# Fitting a nanobody to a UrcA family protein

How does a binder grip a surface where greasy aromatic rings lie among charged side chains? Burying a ring is favorable, but burying a charge without a partner is costly. That is the problem posed by this largely helical site on a UrcA family protein from Parvibaculum. Every structure and binding effect here is predicted by computation, and none is measured in a laboratory.

Target: MRKTMNILAASAFAAGTALSALPAAAAPTPASELSTGDAEELCSRLDEQFQFTMKFKADLPYADKARALHQSGVEKCEGGNPAEGVSDLRQSLKTMYVEPSTL

Starting nanobody: QVQLVESGGGLVQAGGSLRLSCAASGYTDSVDAYGWFRQAPGKEREGVAAMSADGIYTLYADSVKGRFTISRDKGKNTVYLQMDSLKPEDTATYYCAAAESSGGPGLFPHWGQGTQVTVSS

In silico complex, binder last:
């Protein structure tokens, strides 16, 4: 197993505060202001983004916190609390230095 | 079985550009993400850019954000890395890799043989 390579490969994918060419974007809709339909769609999209991100960031020091937030978010999304789920899923991605996707 | 073949590497002066290609073939329906990695002599391999197979999600290493762009031509089953504003520290062997939907986190069972990029000052 290439344990050290996987760790280094995952650590190179960071969304930090480094100067980037990204334009200033409008703040995402707060989770408490989402319609139920939009919250449910974001629940699905943010979960997909998390799964993609974990292909590359699974072995980094923050991964356990991100997994716990992700699990909490999915449980809320599936348990009829999609806005609270979106809040946790967004925090999971931010813990990994990834900008959460928007609708 | 998935095969990945990189091309497009070469020698370029600092500030220049290169476009790497990764042609994917074989049983690619199981692939859910592609990535570009690089390894310089004496250094460990590092991730550079990644894209979900449907093209919706991307990631970039901070060191290349704003200079490199990953993209895909679904009709040709090819993944690209556009590298602009190249610096000598970008000198490395660049590898294309693929992850499968059934695989665990951090697993890349499919790798190309690599293409050399050398950036002269």
């Amino acid at each position: 197993m290439r344990k050290t390579m996987n760790i280094l490969a995952a650590s190179a994918f960071a969304a930090g505060t480094a100067l980037s060419a990204l334009p200033a974007a409008a703040a995402p809709t707060p989770a408490s202001e989402l319609s139920t339909g939009d919250a449910e769609e974001l629940c699905s999209r943010l979960d997909e983004q998390f799964q993609f991100t974990m292909k590359f960031k699974a072995d980094l020091p923050y991964a356990d916190k991100a997994r716990a937030l992700h699990q909490s978010g999915v449980e809320k999304c599936e348990g009829g609390n999609p806005a609270e789920g979106v809040s946790d899923l967004r925090q999971s991605l931010k813990t990994m230095y990834v900008e959460p996707s928007t609708l | 079985q998935v095969q990945l073949v990189e091309s497009g590497g070469g020698l370029v002066q600092a500030g220049g550009s290169l476009r790497l290609s990764c042609a994917a073939s074989g049983y690619t329906d199981s692939v859910d993400a592609y990535g570009w990695f690089r390894q310089a002599p004496g250094k460990e391999r590092e991730g550079v850019a990644a894209m979900s197979a449907d093209g919706i999600y991307t990631l970039y290493a901070d060191s290349v954000k704003g200079r490199f762009t990953i993209s895909r031509d679904k009709g040709k089953n090819t993944v690209y890395l556009q590298m602009d504003s190249l610096k000598p520290e970008d000198t490395a062997t660049y590898y294309c890799a693929a992850a499968e939907s059934s695989g665990g986190p951090g697993l890349f069972p499919h790798w190309g043989q690599g293409t050399q990029v050398t950036v002269s000052s």

Numbering runs sequentially along each chain, not by an antibody scheme. Mutations are always in the binder, and each variant is compared with the best design so far.

## G104D

Q: The binder's Gly104, in CDR3, has no steady target contact. Is G104D a stronger or a weaker candidate?

A: Weaker, by prediction. The aspartate finds no partner, while the binder's Ala33 leaves target Phe56 and its Glu100 loses a backbone hydrogen bond to target Lys55. Replacing flexible glycine with an acid may disturb the loop.

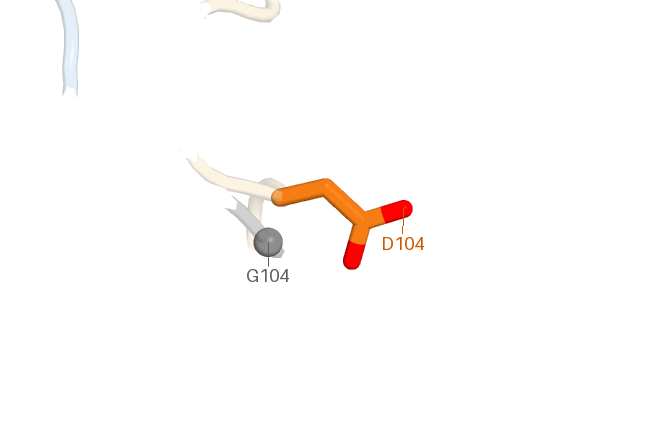
G104D, with no target residue close enough to draw; close-ups show the old side chain gray, the new one orange and target residues blue. Here and below, any dashes link polar atoms that lie close in one sampled model; the discussion ignores those that don't recur across predictions.

## T58H

Q: Thr58, in CDR2, only grazes target Phe52. Is T58H worth synthesizing for tighter binding?

A: Probably not; predicted binding looks about the same. Histidine also just brushes Phe52, so this side chain seems to contribute little.

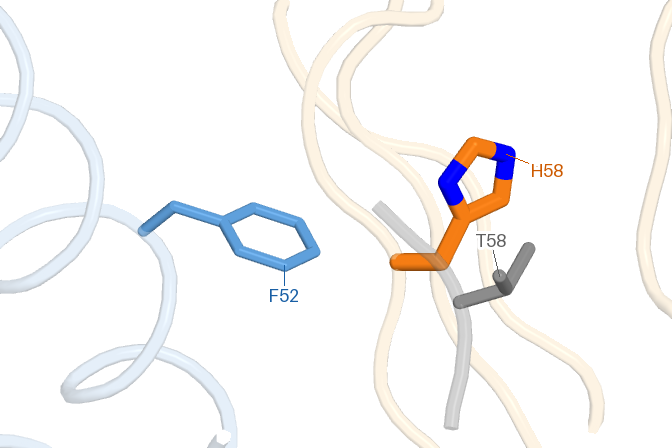
T58H beside target Phe52.

## Y57H and L59I

Q: In CDR2, Tyr57 rests against target Arg45, Glu48, Gln49 and Phe52, hydrogen bonding to Glu48 and the Arg45 backbone. Leu59 touches target Phe13, Phe52, Phe56 and Val98. Does Y57H with L59I compromise recognition?

A: Yes, predicted recognition suffers. No reliable binding geometry emerges. A smaller ring or a differently branched chain could spoil the fit, but we cannot separate the two.

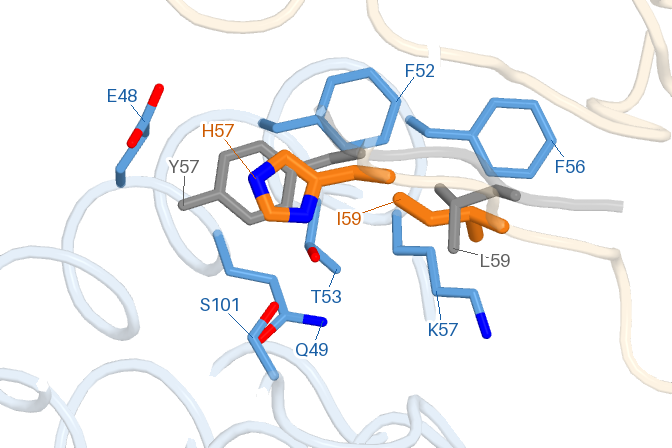
Y57H and L59I near target Glu48, Gln49, Phe52 and Phe56.

## Y57Q

Q: Y57Q replaces that ring and its hydrogen-bonding hydroxyl with an amide. Which bin: stronger binder, weaker binder or no change?

A: A much weaker binder, as modelled. Its placement is uncertain. Glutamine can form hydrogen bonds, but probably cannot replace a broad aromatic face.

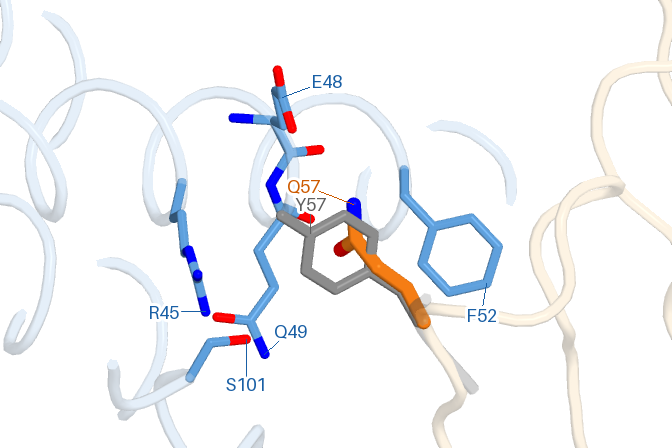
Y57Q near target Arg45, Glu48, Gln49 and Phe52.

## S52M

Q: The binder's Ser52, in CDR2, lies against the target's Phe52. Does S52M compromise binding relative to the best design so far?

A: Yes, it is predicted to. The complex has no dependable arrangement, perhaps because methionine is too long for the space.

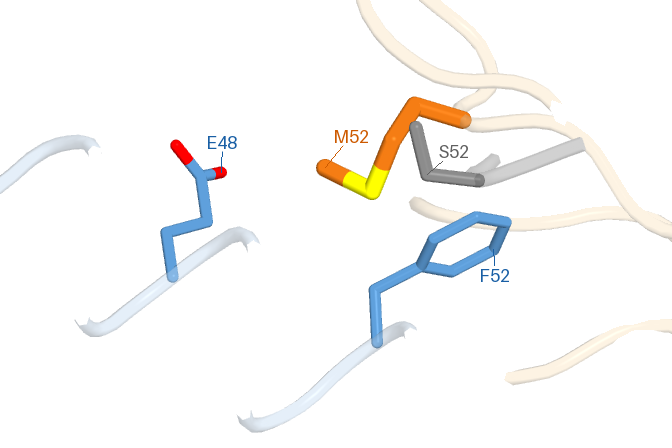
S52M beside target Glu48 and Phe52.

## D32R

Q: Asp32, in CDR1, forms a salt bridge with target Lys55. Is D32R a stronger or a weaker candidate?

A: Weaker, the calculation suggests. Arginine holds no steady contact, and the binder shifts, gaining a salt bridge from its Asp62 to target Lys57 but losing packing on target Phe56. Charge reversal likely turns attraction to Lys55 into repulsion.

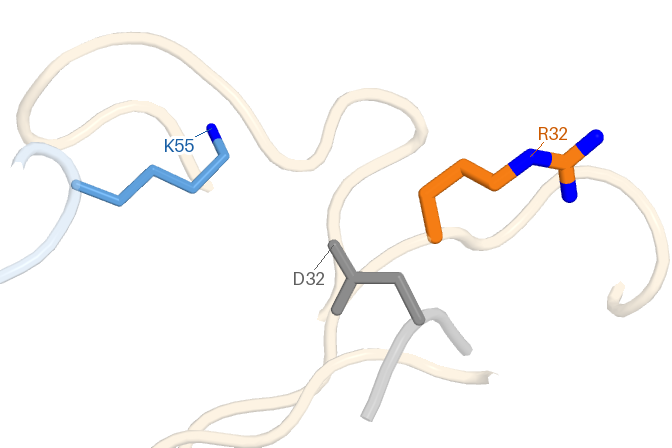
D32R beside target Lys55.

## Y57M

Q: Tyr57 covers target Phe52 and nearby polar residues. Is Y57M, with its flexible hydrophobic chain, worth making?

A: No, it is expected to bind worse. With no trustworthy pose to inspect, we can only infer that greasiness alone is insufficient.

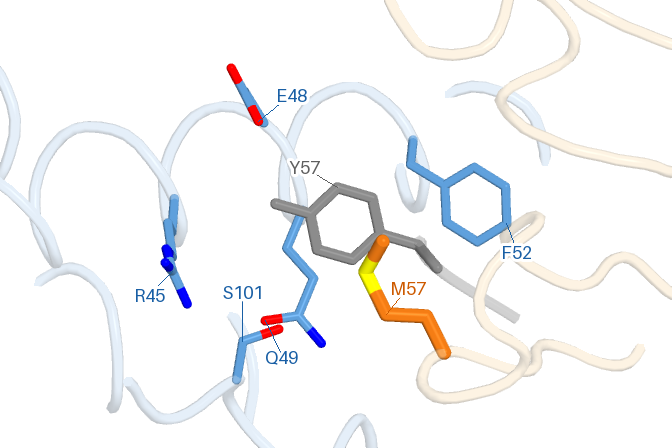
Y57M near target Arg45, Glu48, Gln49 and Phe52.

## Y57D

Q: Tyr57 touches both positive Arg45 and negative Glu48 on the target. Does Y57D compromise recognition?

A: Yes, computed recognition declines. The docking is unresolved, but aspartate gives up the ring and may be repelled by Glu48.

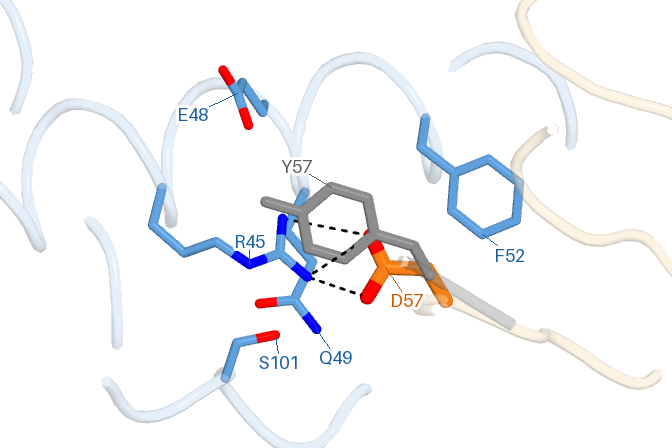
Y57D near target Arg45, Glu48 and Phe52.

## L59R

Q: Leu59 nestles among target Phe13, Phe52, Phe56 and Val98. Where does L59R belong: stronger, weaker or unchanged?

A: Far weaker, by prediction. No convincing complex forms. A charge probably sits badly in this oily patch, especially a positive one near target Lys57.

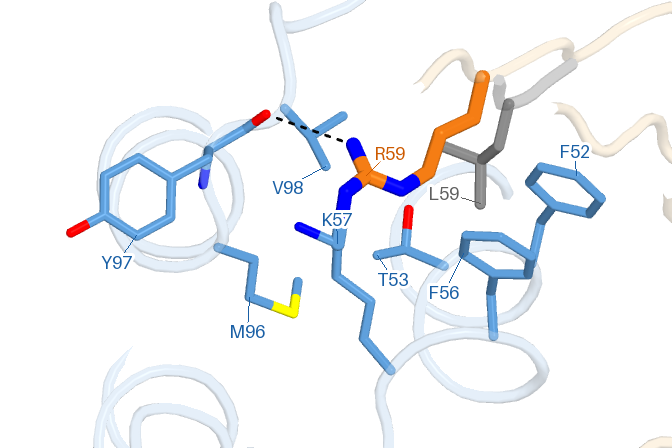
L59R near target Phe52, Phe56, Lys57 and Val98.

## Y57S

Q: Y57S keeps a hydroxyl but removes the ring lying on target Gln49 and Phe52. Does it compromise binding?

A: Yes, severely, in the model. The pose is uncertain, and serine is presumably too short to replace tyrosine's packing or hydrogen bonds.

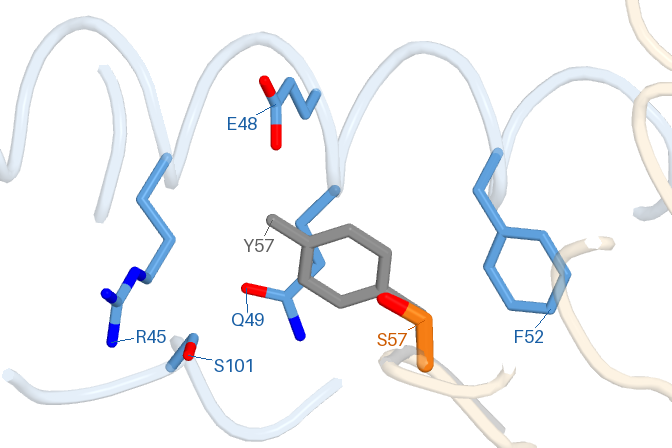
Y57S laid onto the earlier design's pose, near target Arg45, Glu48, Gln49 and Phe52.

## L59E

Q: L59E puts an acid where leucine meets the target's phenylalanines and Val98. Stronger or weaker candidate?

A: Weaker, the prediction says. Glutamate still touches target Phe52, Phe56 and Val98 and gains a salt bridge to target Lys57. But the binder shifts, pulling its Ala33 and Phe108 off Phe56, and the bridge apparently cannot repay the lost packing.

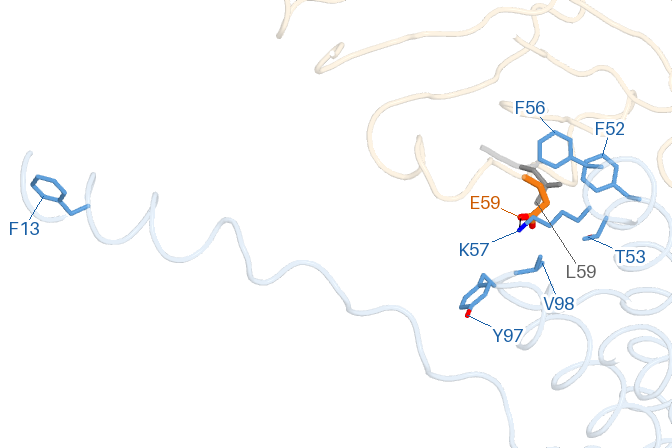
L59E near target Phe52, Phe56, Lys57 and Val98.

## G104R

Q: Gly104 has no lasting hold on the target. Is G104R worth synthesizing?

A: Yes, likely so: predicted binding improves, and this becomes the best design so far. Arginine makes no steady contact either, so the contacts leave the gain unexplained. Later variants carry G104R.

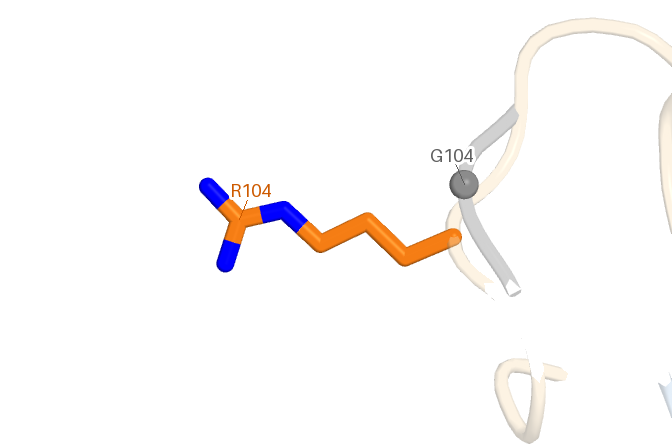
G104R, with no target residue near enough to draw.

## S30G and Y57W

Q: Ser30, in CDR1, has no steady contact, while Tyr57 hydrogen bonds to target Arg45 and Glu48. Does S30G with Y57W compromise recognition?

A: Yes, greatly, as computed. Tryptophan touches target Arg45, Gln49, Phe52 and Ser101 but makes neither hydrogen bond, and Gly30 finds no partner. The binder moves, and its Asp32 and Ala33 lose packing. Either mutation could contribute.

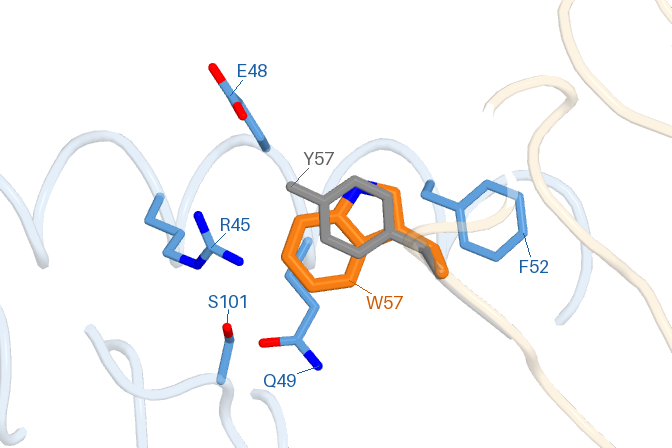
Y57W near target Arg45, Gln49, Phe52 and Ser101, with the old binder laid onto the new pose.

## F108M

Q: Phe108, in CDR3, now leans on target Ala10 and Phe56. Is F108M stronger, weaker or no different?

A: A weaker binder, by prediction. Methionine keeps Phe56 but loses Ala10, and the pose shifts. New contacts with target Met54 and Lys55 apparently fail to make up for the ring in this setting.

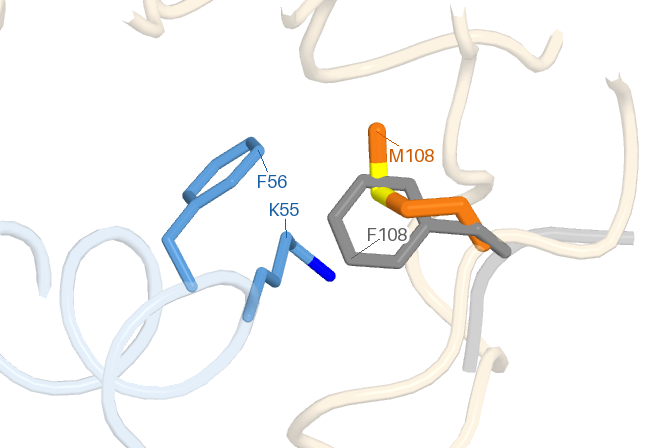
F108M near target Lys55 and Phe56, with the old binder laid onto the new pose.

## Y57W and P105G

Q: Tyr57 spans target Arg45 to Phe52, and Pro105, in CDR3, skims target Met54, Lys55 and Ala58. Does Y57W with P105G compromise binding?

A: Yes, the predicted loss is large. Tryptophan packs without hydrogen bonding, and glycine remains peripheral. The binder shifts, breaking its Ala33 contact with target Phe56 and its Glu100 bond to target Lys55. Losing a rigid proline may add to the disruption.

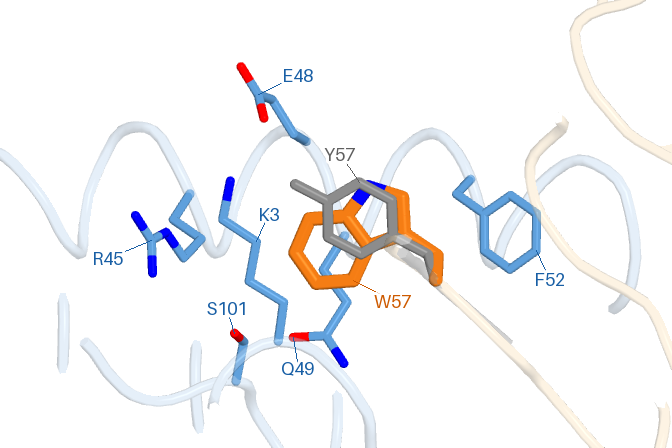
Y57W near target Arg45, Glu48, Phe52 and Ser101, with the old binder laid onto the new pose.

## P105G and L107G

Q: In CDR3, Pro105 brushes target Met54, Lys55 and Ala58, and Leu107 brushes target Ile7. Is P105G with L107G a stronger or a weaker candidate?

A: Weaker, as modelled. Gly107 gains a backbone hydrogen bond to target Lys55, but Gly105 loses touch, and the shifted binder gives up contacts through its Asp32, Ala33 and Glu100. Two more glycines may leave the loop too floppy.

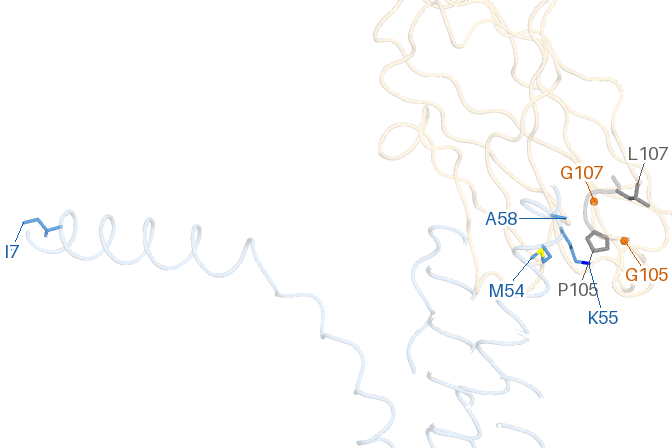
P105G and L107G near target Ile7, Met54, Lys55 and Ala58.

## Y57W

Q: Tyr57 offers target Phe52 a ring and target Arg45 and Glu48 hydrogen bonds. Is Y57W alone worth making?

A: No, it is predicted to bind worse. Tryptophan keeps the packing and reaches target Ser101, but both hydrogen bonds go, as does the one from binder Glu100 to target Lys55 when the pose shifts. Here, extra surface seems poor compensation.

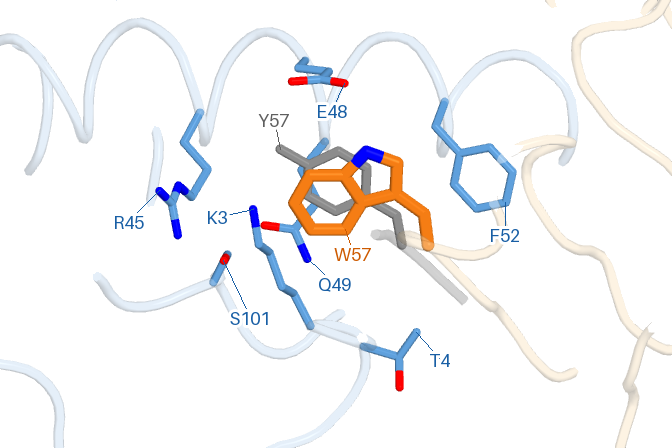
Y57W near target Arg45, Glu48, Gln49, Phe52 and Ser101.

## P105G and F108M

Q: Pro105 lightly touches target Met54, Lys55 and Ala58, and Phe108 rests on target Ala10 and Phe56. Does P105G with F108M compromise recognition?

A: No, predicted recognition improves, and both mutations are carried forward. The binder settles differently: Met108 packs against target Lys55 and bonds to it backbone to backbone, while the binder's Leu107 reaches target Phe56 and Ala58. Gly105 stays peripheral, and Asp32, Ala33 and Glu100 each lose a contact. Since F108M alone fares worse, the pair probably works together, with glycine letting the loop rearrange.

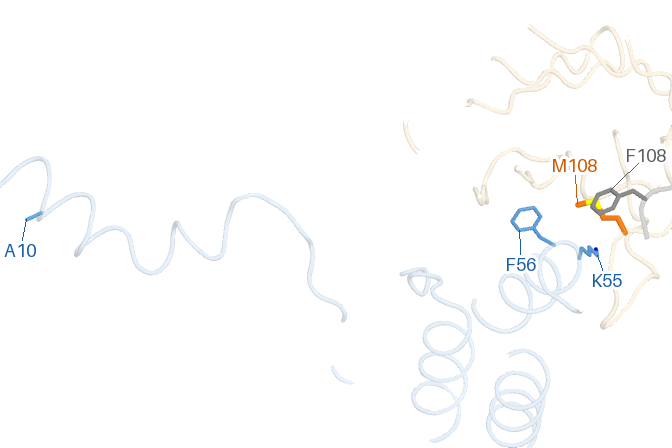
F108M near target Ala10, Lys55 and Phe56.

## Y57W

Q: In this new pose, Tyr57 touches target Glu48, Gln49 and Phe52 and hydrogen bonds only to Glu48. Does Y57W now sort as stronger, weaker or unchanged?

A: Stronger, by prediction, and it is kept. Tryptophan preserves the packing and hydrogen bonds to target Ser101, while binder Glu100 regains its bond to target Lys55. With the Arg45 bond already gone, there is probably less to lose by replacing tyrosine.

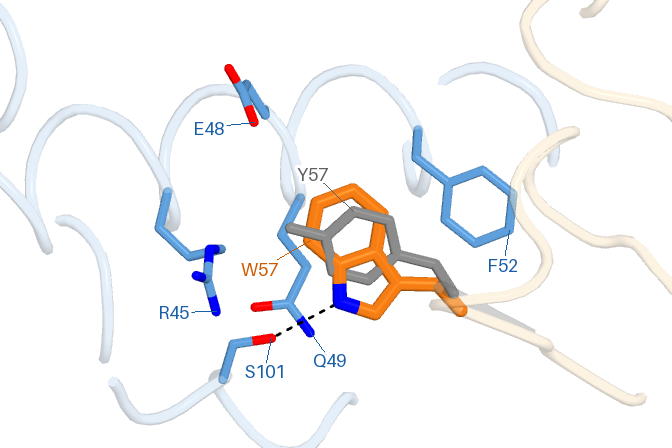
Y57W near target Glu48, Gln49, Phe52 and Ser101.

## What this target wants

The best design overall combines Y57W, G104R, P105G and F108M. Its interface is modelled with confidence, and it is predicted to bind far better than the starting nanobody.

Final design: QVQLVESGGGLVQAGGSLRLSCAASGYTDSVDAYGWFRQAPGKEREGVAAMSADGIWTLYADSVKGRFTISRDKGKNTVYLQMDSLKPEDTATYYCAAAESSGRGGLMPHWGQGTQVTVSS

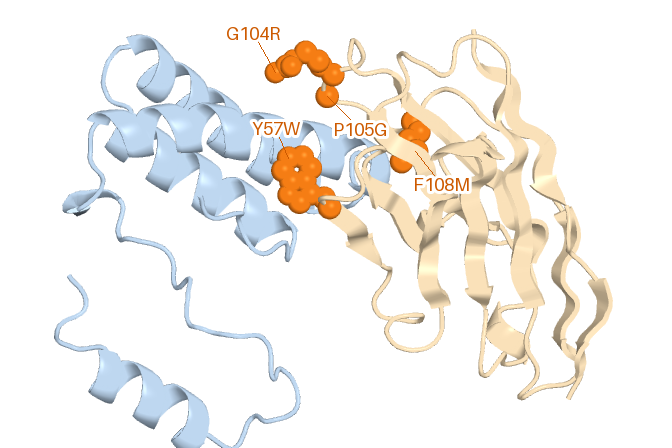
The final complex, with the target pale blue, the binder pale orange and side chains that differ from the start as orange spheres.

The predictions favor hydrophobic cover for target Phe52 and Phe56, supplied by the binder's Ala33, Phe37, Ala50, Leu59 and Leu107. They favor leucine over a charge at binder position 59, a small residue at 52 and a large aromatic ring at 57. Tryptophan beats tyrosine there only once CDR3 carries both Gly105 and Met108.

Around that core, they favor complementary charges: binder Asp32 pairs with target Lys55, and binder Arg104, in the final complex, pairs with target Asp47. Lys55 also takes backbone hydrogen bonds from the binder's Glu100 and Met108.

They disfavor reversing the charge at 32, placing an acid at 104 and giving up the ring at 57. They also warn against judging a mutation apart from its background, since the same side chain can hurt in one pose and help in another.